# Substitutions in a Nanobody Directed at a HIT Family Protein

The target was a HIT family protein from Bacillota.

Target sequence: MKTDPNCVFCQKTEADYIVENELAASFLDFYPVSKGHTLIIPKRHVRQIWDVTAEERKAIWDLIEQNKAILDEKCHPDGYNVTINSGAAAGQSVFHCHIHLIPRYWSEDPQRKPVPAQYLIPNKRPQFKGMD

Starting nanobody, numbered sequentially along the chain: QVQLVESGGGSAQPGGSLRLSCAVSGSLINLSSAGWFRQAPGKQRELVARIYAVIDYQNYADSVKGRFTISRDNGWNTVYLQSNSLKPEDSAVYYCNVILLEYARDRTIDYWGQGTQVTVSS

Modelled complex:
């Protein structure tokens, strides 16, 4: 399986993973947006979601579901964002394909209004306070 | 600085049990996880079990699922590994590990104990 020793995600090992399968792995985001903010990656070094195989897409989605089940049990979130930033213009800063699974909680901001996902990612968060 | 001291290793018969303890001292600011690893002669160190602090989730190597249980006290002063149904292939030096997040340097800091030997007779 092709990896890049200079890629911070390729440097992750089973010691870092929450769950893994043959083609994919998950771990907690170092700069979480919320409690339990999880990244899911293909193990192969590929830059964007468009470059993964059908088998890798299935493996990634299987881990999204497994991680959601873990977060449901351990953290009891009120909702989730599932986002993929593909390309620097979309906010991708590590060029190894990764999916954000972001648990959301009314306790973060009880007066939260729905906002586009780009305002919930740290570098794009507006001053506007969300509510629902 | 964090210091880790393992205990509870020793000899066991196949099917037996051992309870490993890791005494943790020092500051655990931004604790990410605590875990147990093992290394047999001629092999690479491998994960046995891990607890993620924030989400309180336990993860296990496939080779020990259903037989080993990781736990900790409320203050993270001690991390345990209850090792049941031991097999000769579980023989190894077992190491306690904690991982802290150091945001000022965008990195993790790994702390390791000195290890405790587990020997399961064949």
């Amino acid at each position: 399986m092709k990896t890049d020793p200079n890629c911070v995600f390729c440097q992750k090992t089973e010691a870092d993973y929450i769950v893994e399968n043959e083609l994919a792995a998950s771990f907690l985001d170092f700069y979480p947006v919320s409690k339990g903010h999880t990244l899911i990656i293909p193990k192969r070094h590929v830059r964007q979601i468009w470059d993964v195989t059908a088998e890798e897409r299935k493996a990634i989605w299987d881990l999204i579901e497994q991680n959601k089940a873990i977060l449901d049990e351990k953290c009891h979130p009120d909702g989730y964002n599932v986002t993929i930033n593909s390309g620097a213009a979309a906010g991708q800063s590590v060029f190894h394909c990764h999916i954000h699974l972001i648990p959301r909680y009314w306790s973060e901001d009880p007066q939260r209004k729905p906002v586009p996902a780009q305002y919930l990612i740290p570098n794009k968060r507006p001053q506007f306070k969300g509510m629902d | 600085q964090v210091q880790l001291v393992e205990s509870g290793g020793g000899s066991a018969q196949p099917g037996g049990s051992l309870r490993l303890s890791c005494a943790v001292s020092g500051s655990l600011i931004n604790l990410s996880s605590a875990g147990w690893f093992r290394q047999a002669p001629g092999k690479q160190r491998e994960l046995v079990a891990r607890i993620y602090a924030v989400i309180d989730y336990q993860n296990y190597a496939d080779s020990v699922k259903g037989r080993f249980t990781i736990s900790r006290d409320n203050g993270w002063n001690t991390v345990y590994l209850q090792s049941n149904s031991l097999k000769p292939e579980d023989s190894a030096v077992y190491y306690c590990n904690v991982i802290l997040l150091e945001y000022a340097r965008d990195r993790t800091i790994d702390y390791w104990g000195q290890g405790t030997q587990v020997t399961v007779s064949s």

All structures and binding effects described here were computed, not measured.

## 1. R50M+L101F

In the starting nanobody, CDR2 residue Arg50 lay against target Ala15 and hydrogen-bonded to its backbone, while CDR3 residue Leu101 contacted target Phe30. Substituting methionine and phenylalanine, respectively, greatly reduced predicted binding. No reliable binding arrangement emerged. The missing hydrogen bond or crowding by the new ring could have been responsible, but the two could not be separated.

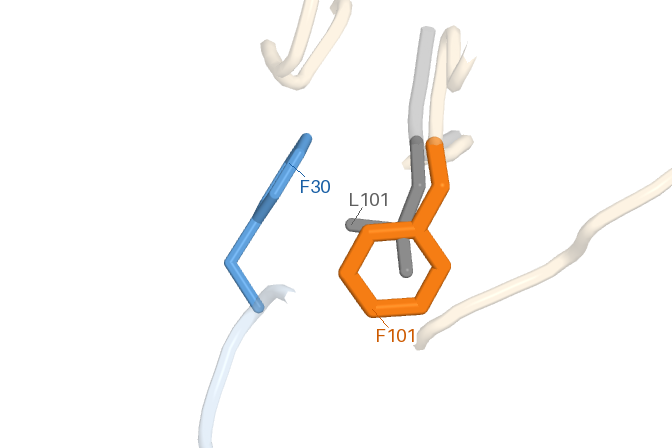
L101F beside target Phe30, overlaid on the earlier design's pose, with the old side chain gray, the new one orange and the target blue. Throughout, dashed lines are the polar contacts of just the one model drawn; only those that persist from model to model count as bonds in the text.

## 2. I99R

Ile99, in CDR3, had no persistent contact with the target. Arginine here was predicted to boost binding, and this design became the running best. Arg99 formed a salt bridge with target Asp16, suggesting that a long, positive side chain could exploit a charge that isoleucine left unused.

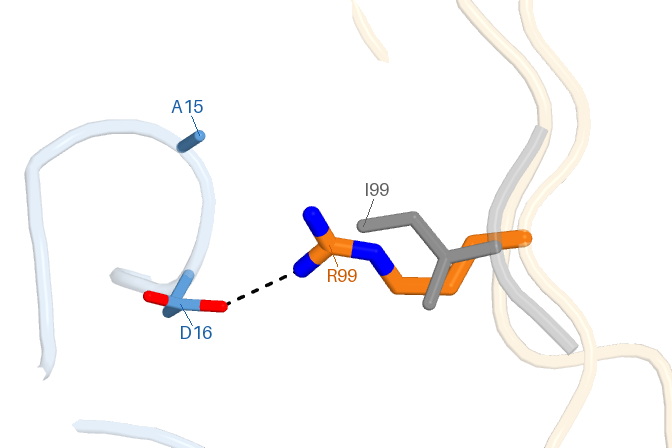
I99R with target Ala15 and Asp16.

## 3. Y103T

CDR3 residue Tyr103 rested against target Phe30 and Tyr31 and hydrogen-bonded to the Phe30 backbone. With threonine in its place, predicted binding fell sharply. The nanobody could no longer be placed with confidence. Threonine retains a hydroxyl, but it probably lacked the reach and flat surface to engage this aromatic patch.

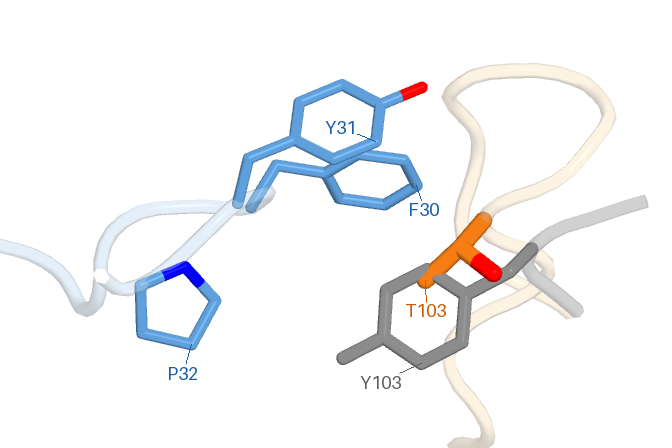
Y103T with target Phe30, Tyr31 and Pro32.

## 4. Y103L

The same tyrosine, with its contacts to target Phe30 and Tyr31, was next exchanged for leucine. Predicted binding was again greatly reduced, and the geometry of the complex was uncertain. Hydrophobicity alone apparently could not replace an aromatic ring and its accompanying hydrogen bond.

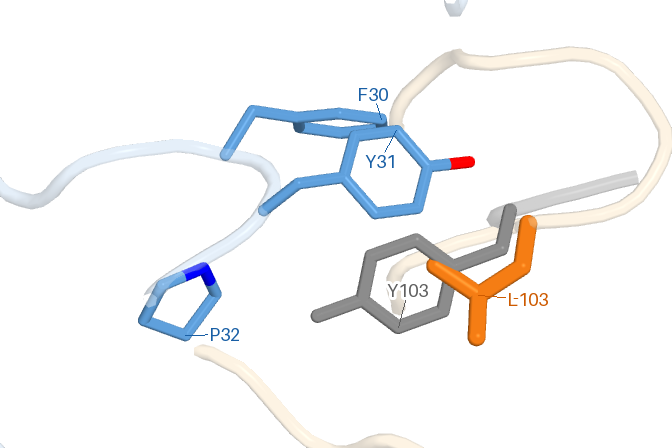
Y103L with target Phe30, Tyr31 and Pro32.

## 5. R99Y

Tyrosine replaced nanobody Arg99, the salt-bridge partner of target Asp16. This was predicted to diminish binding severely. No dependable complex was obtained, plausibly because a neutral ring could not reproduce the charge pairing.

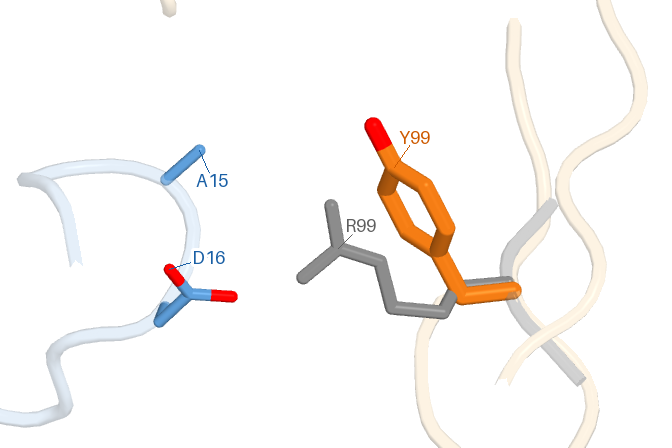
R99Y overlaid on the earlier design's pose, with target Ala15 and Asp16.

## 6. V54A+E102D

Val54 in CDR2 leaned on target Lys35, and Glu102 in CDR3 only grazed target Phe30. Shortening them to alanine and aspartate improved predicted binding, and both substitutions joined I99R in the running best. Ala54 lightly brushed target Leu28 and Lys35, Asp102 remained marginal, and nanobody Ile55 gained contact with target Leu71. A smaller residue may have let CDR2 settle differently, although neither substitution was tested alone.

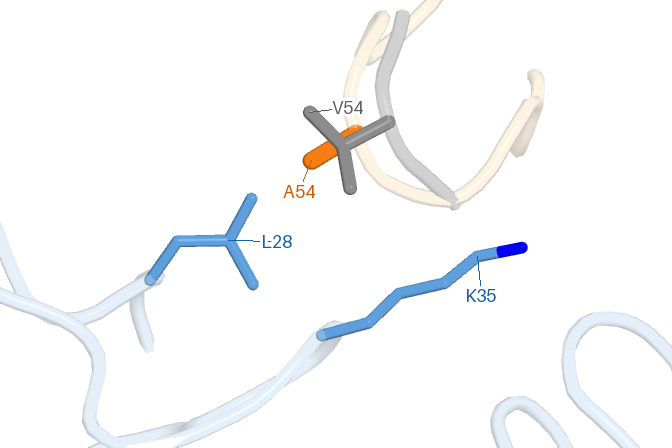
V54A with target Leu28 and Lys35.

## 7. R99F

Nanobody Arg99, still paired with target Asp16, was changed to phenylalanine. A large reduction in predicted binding followed. Phe99 found no lasting partner on the target. Isoleucine, tyrosine and phenylalanine had all fared worse than arginine, pointing to a need for positive charge rather than bulk.

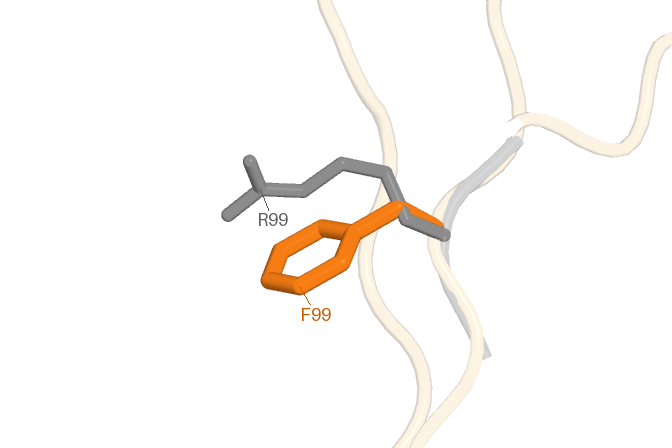
R99F, with the earlier nanobody overlaid on the new pose and no target residue near enough to draw.

## 8. N59E+D106P

CDR2 residue Asn59 hydrogen-bonded to the backbone of target Ile18, while CDR3 residue Asp106 lay against target Tyr31 and hydrogen-bonded to it. Glutamate and proline at these positions reduced predicted binding. Glu59 merely skimmed target Tyr17 and Ile18, and Pro106 contacted target Phe30 instead of Tyr31. Nanobody Tyr52 also lost its bond to the target Asp16 backbone and its contact with target Leu28. The lost hydrogen bonds probably mattered, but either substitution could have been responsible.

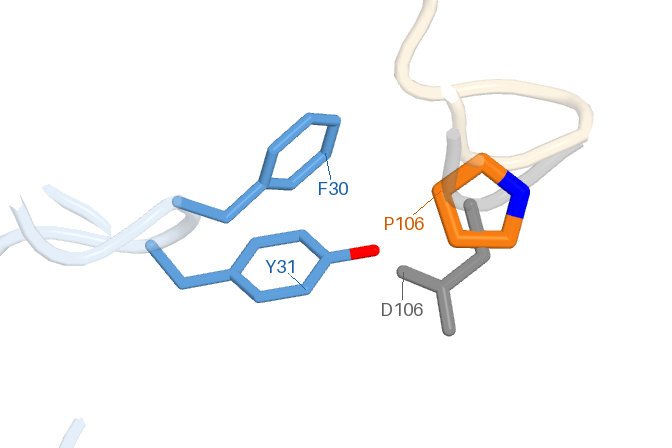
D106P with target Phe30 and Tyr31.

## 9. Y57V

Tyr57 in CDR2 spanned target Ile18 and the helix residues Ile70 and Lys74. Valine was predicted to diminish binding. It kept only the Lys74 contact, presumably being too short to cover the hydrophobic surface between the target's loop and helix.

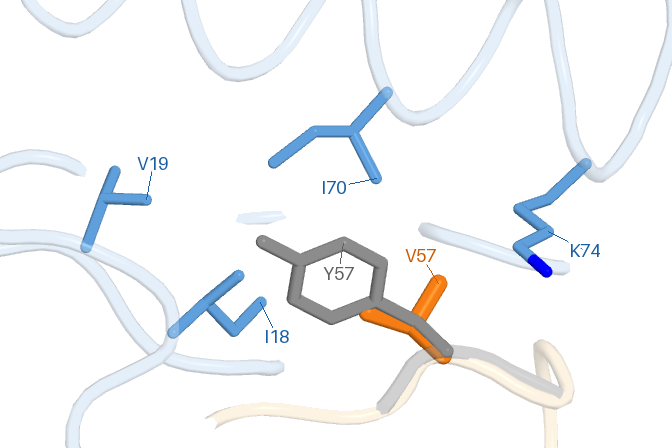
Y57V with target Ile18, Val19, Ile70 and Lys74.

## 10. Y52I

CDR2 residue Tyr52 hydrogen-bonded to the backbone of target Asp16 and Tyr17 and sat against target Ile18 and Leu28. Isoleucine greatly improved predicted binding and was carried into the running best. Ile52 gave up the hydrogen bonds but preserved the hydrophobic contacts. Framework residue Leu47 now touched target Glu14 and bonded to it through its own backbone, and nanobody Arg50 came against target Asp16. The smaller side chain may have allowed a closer fit along this loop, outweighing the bonds lost.

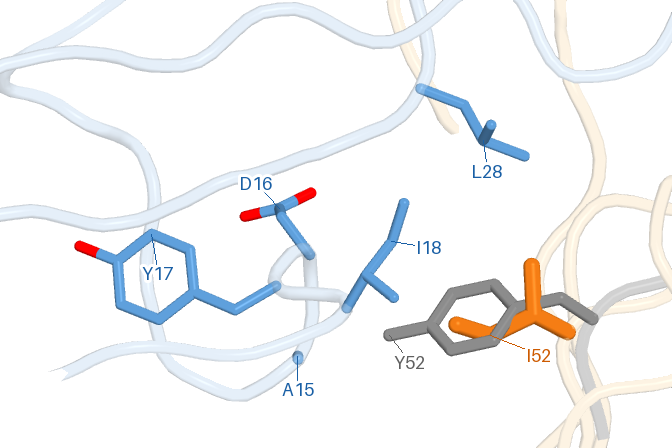
Y52I with target Ala15, Asp16, Tyr17, Ile18 and Leu28.

## 11. R107E

Arg107 in CDR3 made only glancing contact with target Phe30. Reversing its charge with glutamate left predicted binding essentially unchanged, and the running best stood. Glu107 was equally peripheral, which probably explains the tolerance. Elsewhere, the hydrogen bond from nanobody Asn59 moved along the target backbone from Ile18 to Tyr17.

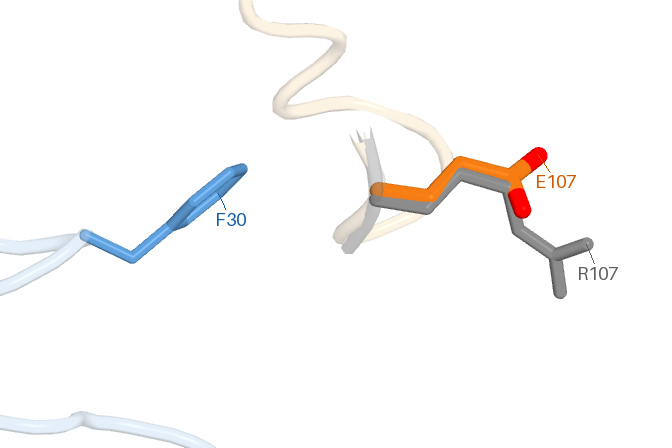
R107E with target Phe30.

## 12. L101Y+Y103M

Nanobody Leu101 contacted target Phe30, while Tyr103 covered target Phe30 and Tyr31 and bonded to the Phe30 backbone. With tyrosine at 101 and methionine at 103, predicted binding was reduced. Tyr101 kept the Phe30 contact and hydrogen-bonded to Tyr31, and nanobody Thr108 also reached Phe30, but Met103 touched only Tyr31. The gains may not have compensated for losing Tyr103, though the substitutions were not isolated.

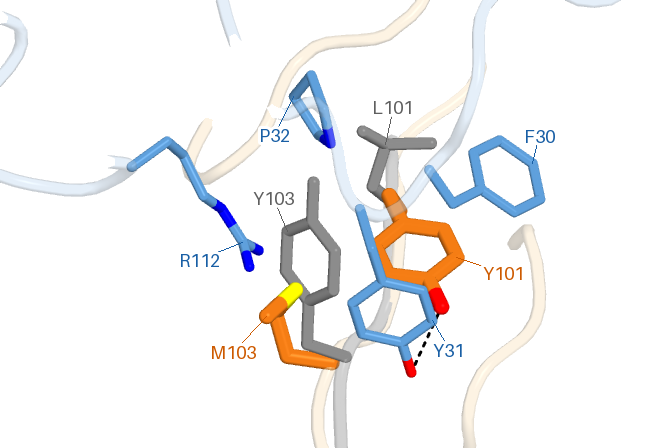
L101Y+Y103M with target Phe30, Tyr31, Pro32 and Arg112.

## 13. Q58P

Proline replaced CDR2 residue Gln58, which scarcely reached target Lys74. Predicted binding was about the same, and the substitution was not retained. Pro58 made no sustained contact, nanobody Leu47 lost its bond to target Glu14, and nanobody Asn59 switched from target Ile18 to Tyr17. The interface seemed able to absorb these small rearrangements.

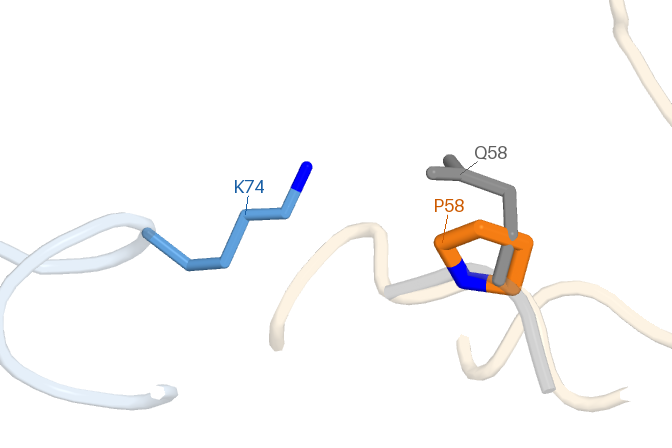
Q58P with target Lys74.

## 14. R50K+D106N

Nanobody Arg50 bonded to the backbone of target Ala15 and Tyr17 and lay against Ala15 and Asp16, while nanobody Asp106 bonded to target Tyr31. Lysine and asparagine made no appreciable difference to predicted binding and were not kept. Lys50 bonded to the backbone of target Glu14 and Tyr17 and still touched Ala15, and Asn106 preserved the Tyr31 bond. Similar polar chemistry apparently sufficed, even though nanobody Arg99 lost a hydrogen bond to the target Ala15 backbone.

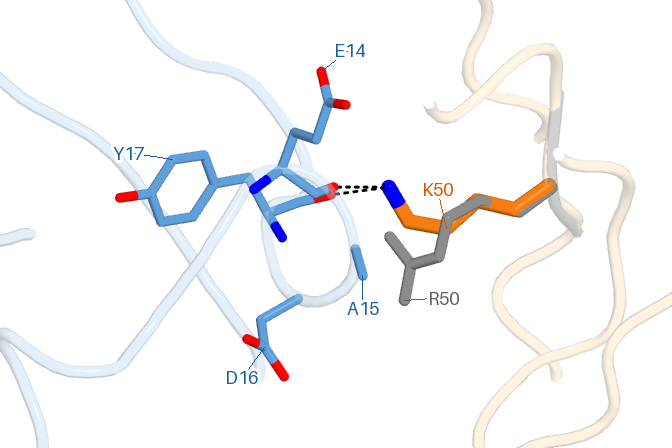
R50K with target Glu14, Ala15, Asp16 and Tyr17.

## 15. A54W+Y103M

Tryptophan replaced nanobody Ala54, which brushed target Leu28 and Lys35, and methionine replaced Tyr103 at target Phe30 and Tyr31. The pair was predicted to diminish binding. Trp54 spread across target Leu28, Pro32, Ser34, Lys35, Arg125 and Pro126, and the nanobody's own Val24 and Leu28 engaged target Lys129. Met103 touched both aromatic residues and bonded to Tyr31 through its own backbone, but the bond to Phe30 was gone. The broader contacts did not explain the outcome, which could reflect the loss of Tyr103, strain from tryptophan, or both.

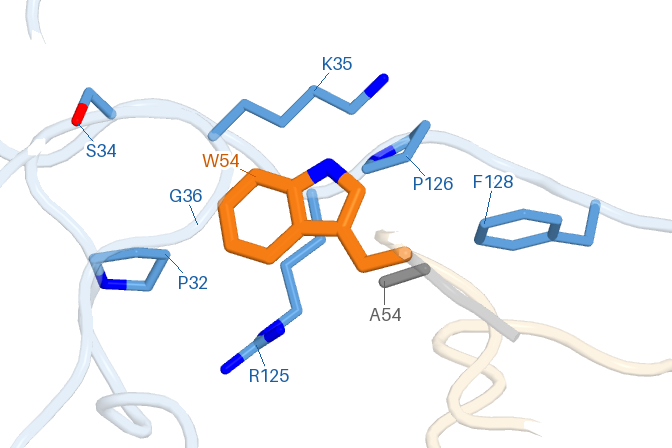
A54W with target residues including Pro32, Ser34, Lys35, Arg125 and Pro126.

## 16. D106E

Nanobody Asp106, hydrogen-bonded to target Tyr31, was lengthened to glutamate. Predicted binding was effectively unchanged, so aspartate remained. Glu106 maintained the bond and also rested against Tyr31, suggesting that hydrogen bonding mattered more here than exact length.

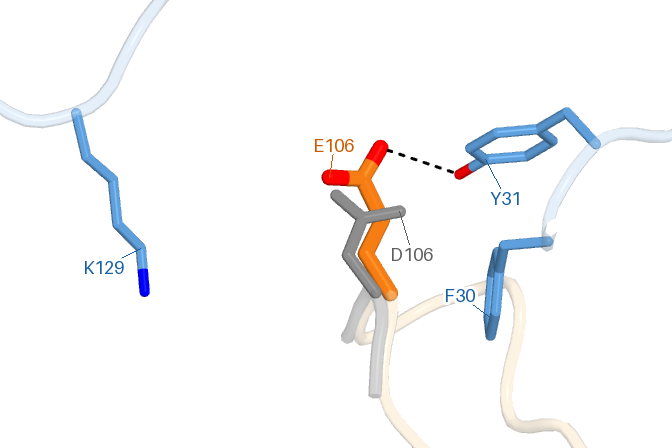
D106E with target Phe30, Tyr31 and Lys129.

## 17. N59R

Arginine replaced nanobody Asn59, which bonded to the backbone of target Ile18. The design roughly matched the running best in predicted binding and did not displace it. Arg59 kept that bond, contacted target Tyr17 and formed a salt bridge with target Glu20. The cost of desolvating and ordering a flexible, charged side chain may have offset these additions.

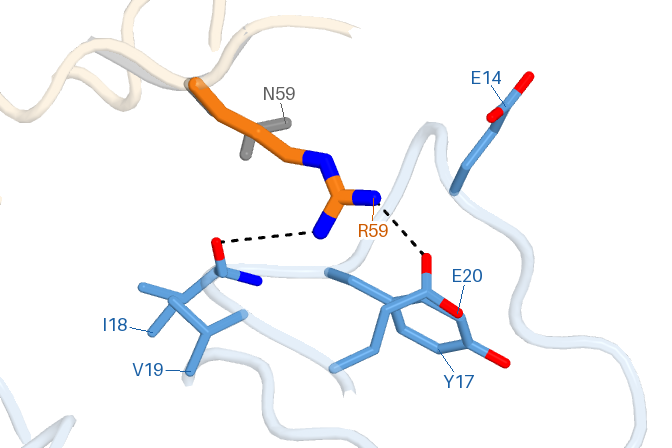
N59R with target Glu14, Tyr17, Ile18, Val19 and Glu20.

## The resulting design and the target's preferences

The best design overall carried Y52I+V54A+I99R+E102D. Its predicted binding was greatly improved over the start, and its interface was modelled with confidence.

Final sequence: QVQLVESGGGSAQPGGSLRLSCAVSGSLINLSSAGWFRQAPGKQRELVARIIAAIDYQNYADSVKGRFTISRDNGWNTVYLQSNSLKPEDSAVYYCNVRLLDYARDRTIDYWGQGTQVTVSS

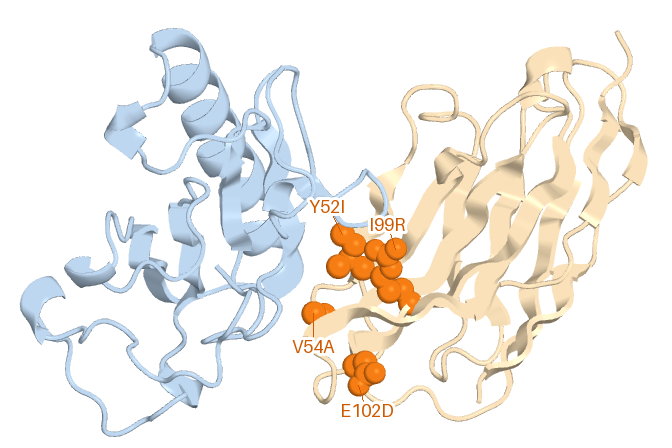
The final complex, with the target pale blue, the nanobody pale orange and side chains that differ from the start as orange spheres.

Along the target loop from Glu14 to Ile18, the predictions favored arginine at nanobody position 99, paired with target Asp16, and a compact hydrophobic residue at 52, against target Ile18 and Leu28. Framework residues Phe37 and Leu47 supported this region. Nanobody positions 50 and 59 suited hydrogen-bond donors to the target backbone: arginine or lysine at 50, and asparagine or arginine at 59.

Toward the target helix, where nanobody Ile55 and Asp56 also made contact, the broad ring of Tyr57 was preferred to valine. At target Phe30 and Tyr31, the predictions favored nanobody Tyr103, flanked by Leu101 and a hydrogen-bonding aspartate, asparagine or glutamate at 106. A small residue at nanobody position 54 appeared suitable, though the evidence came only from paired substitutions, and peripheral positions 58 and 107 tolerated the changes tried.

The predictions argued against neutral aromatics at 99, shortening Tyr57 and replacing Tyr103. They favored preserving this charge pairing and aromatic coverage over simply adding contacts.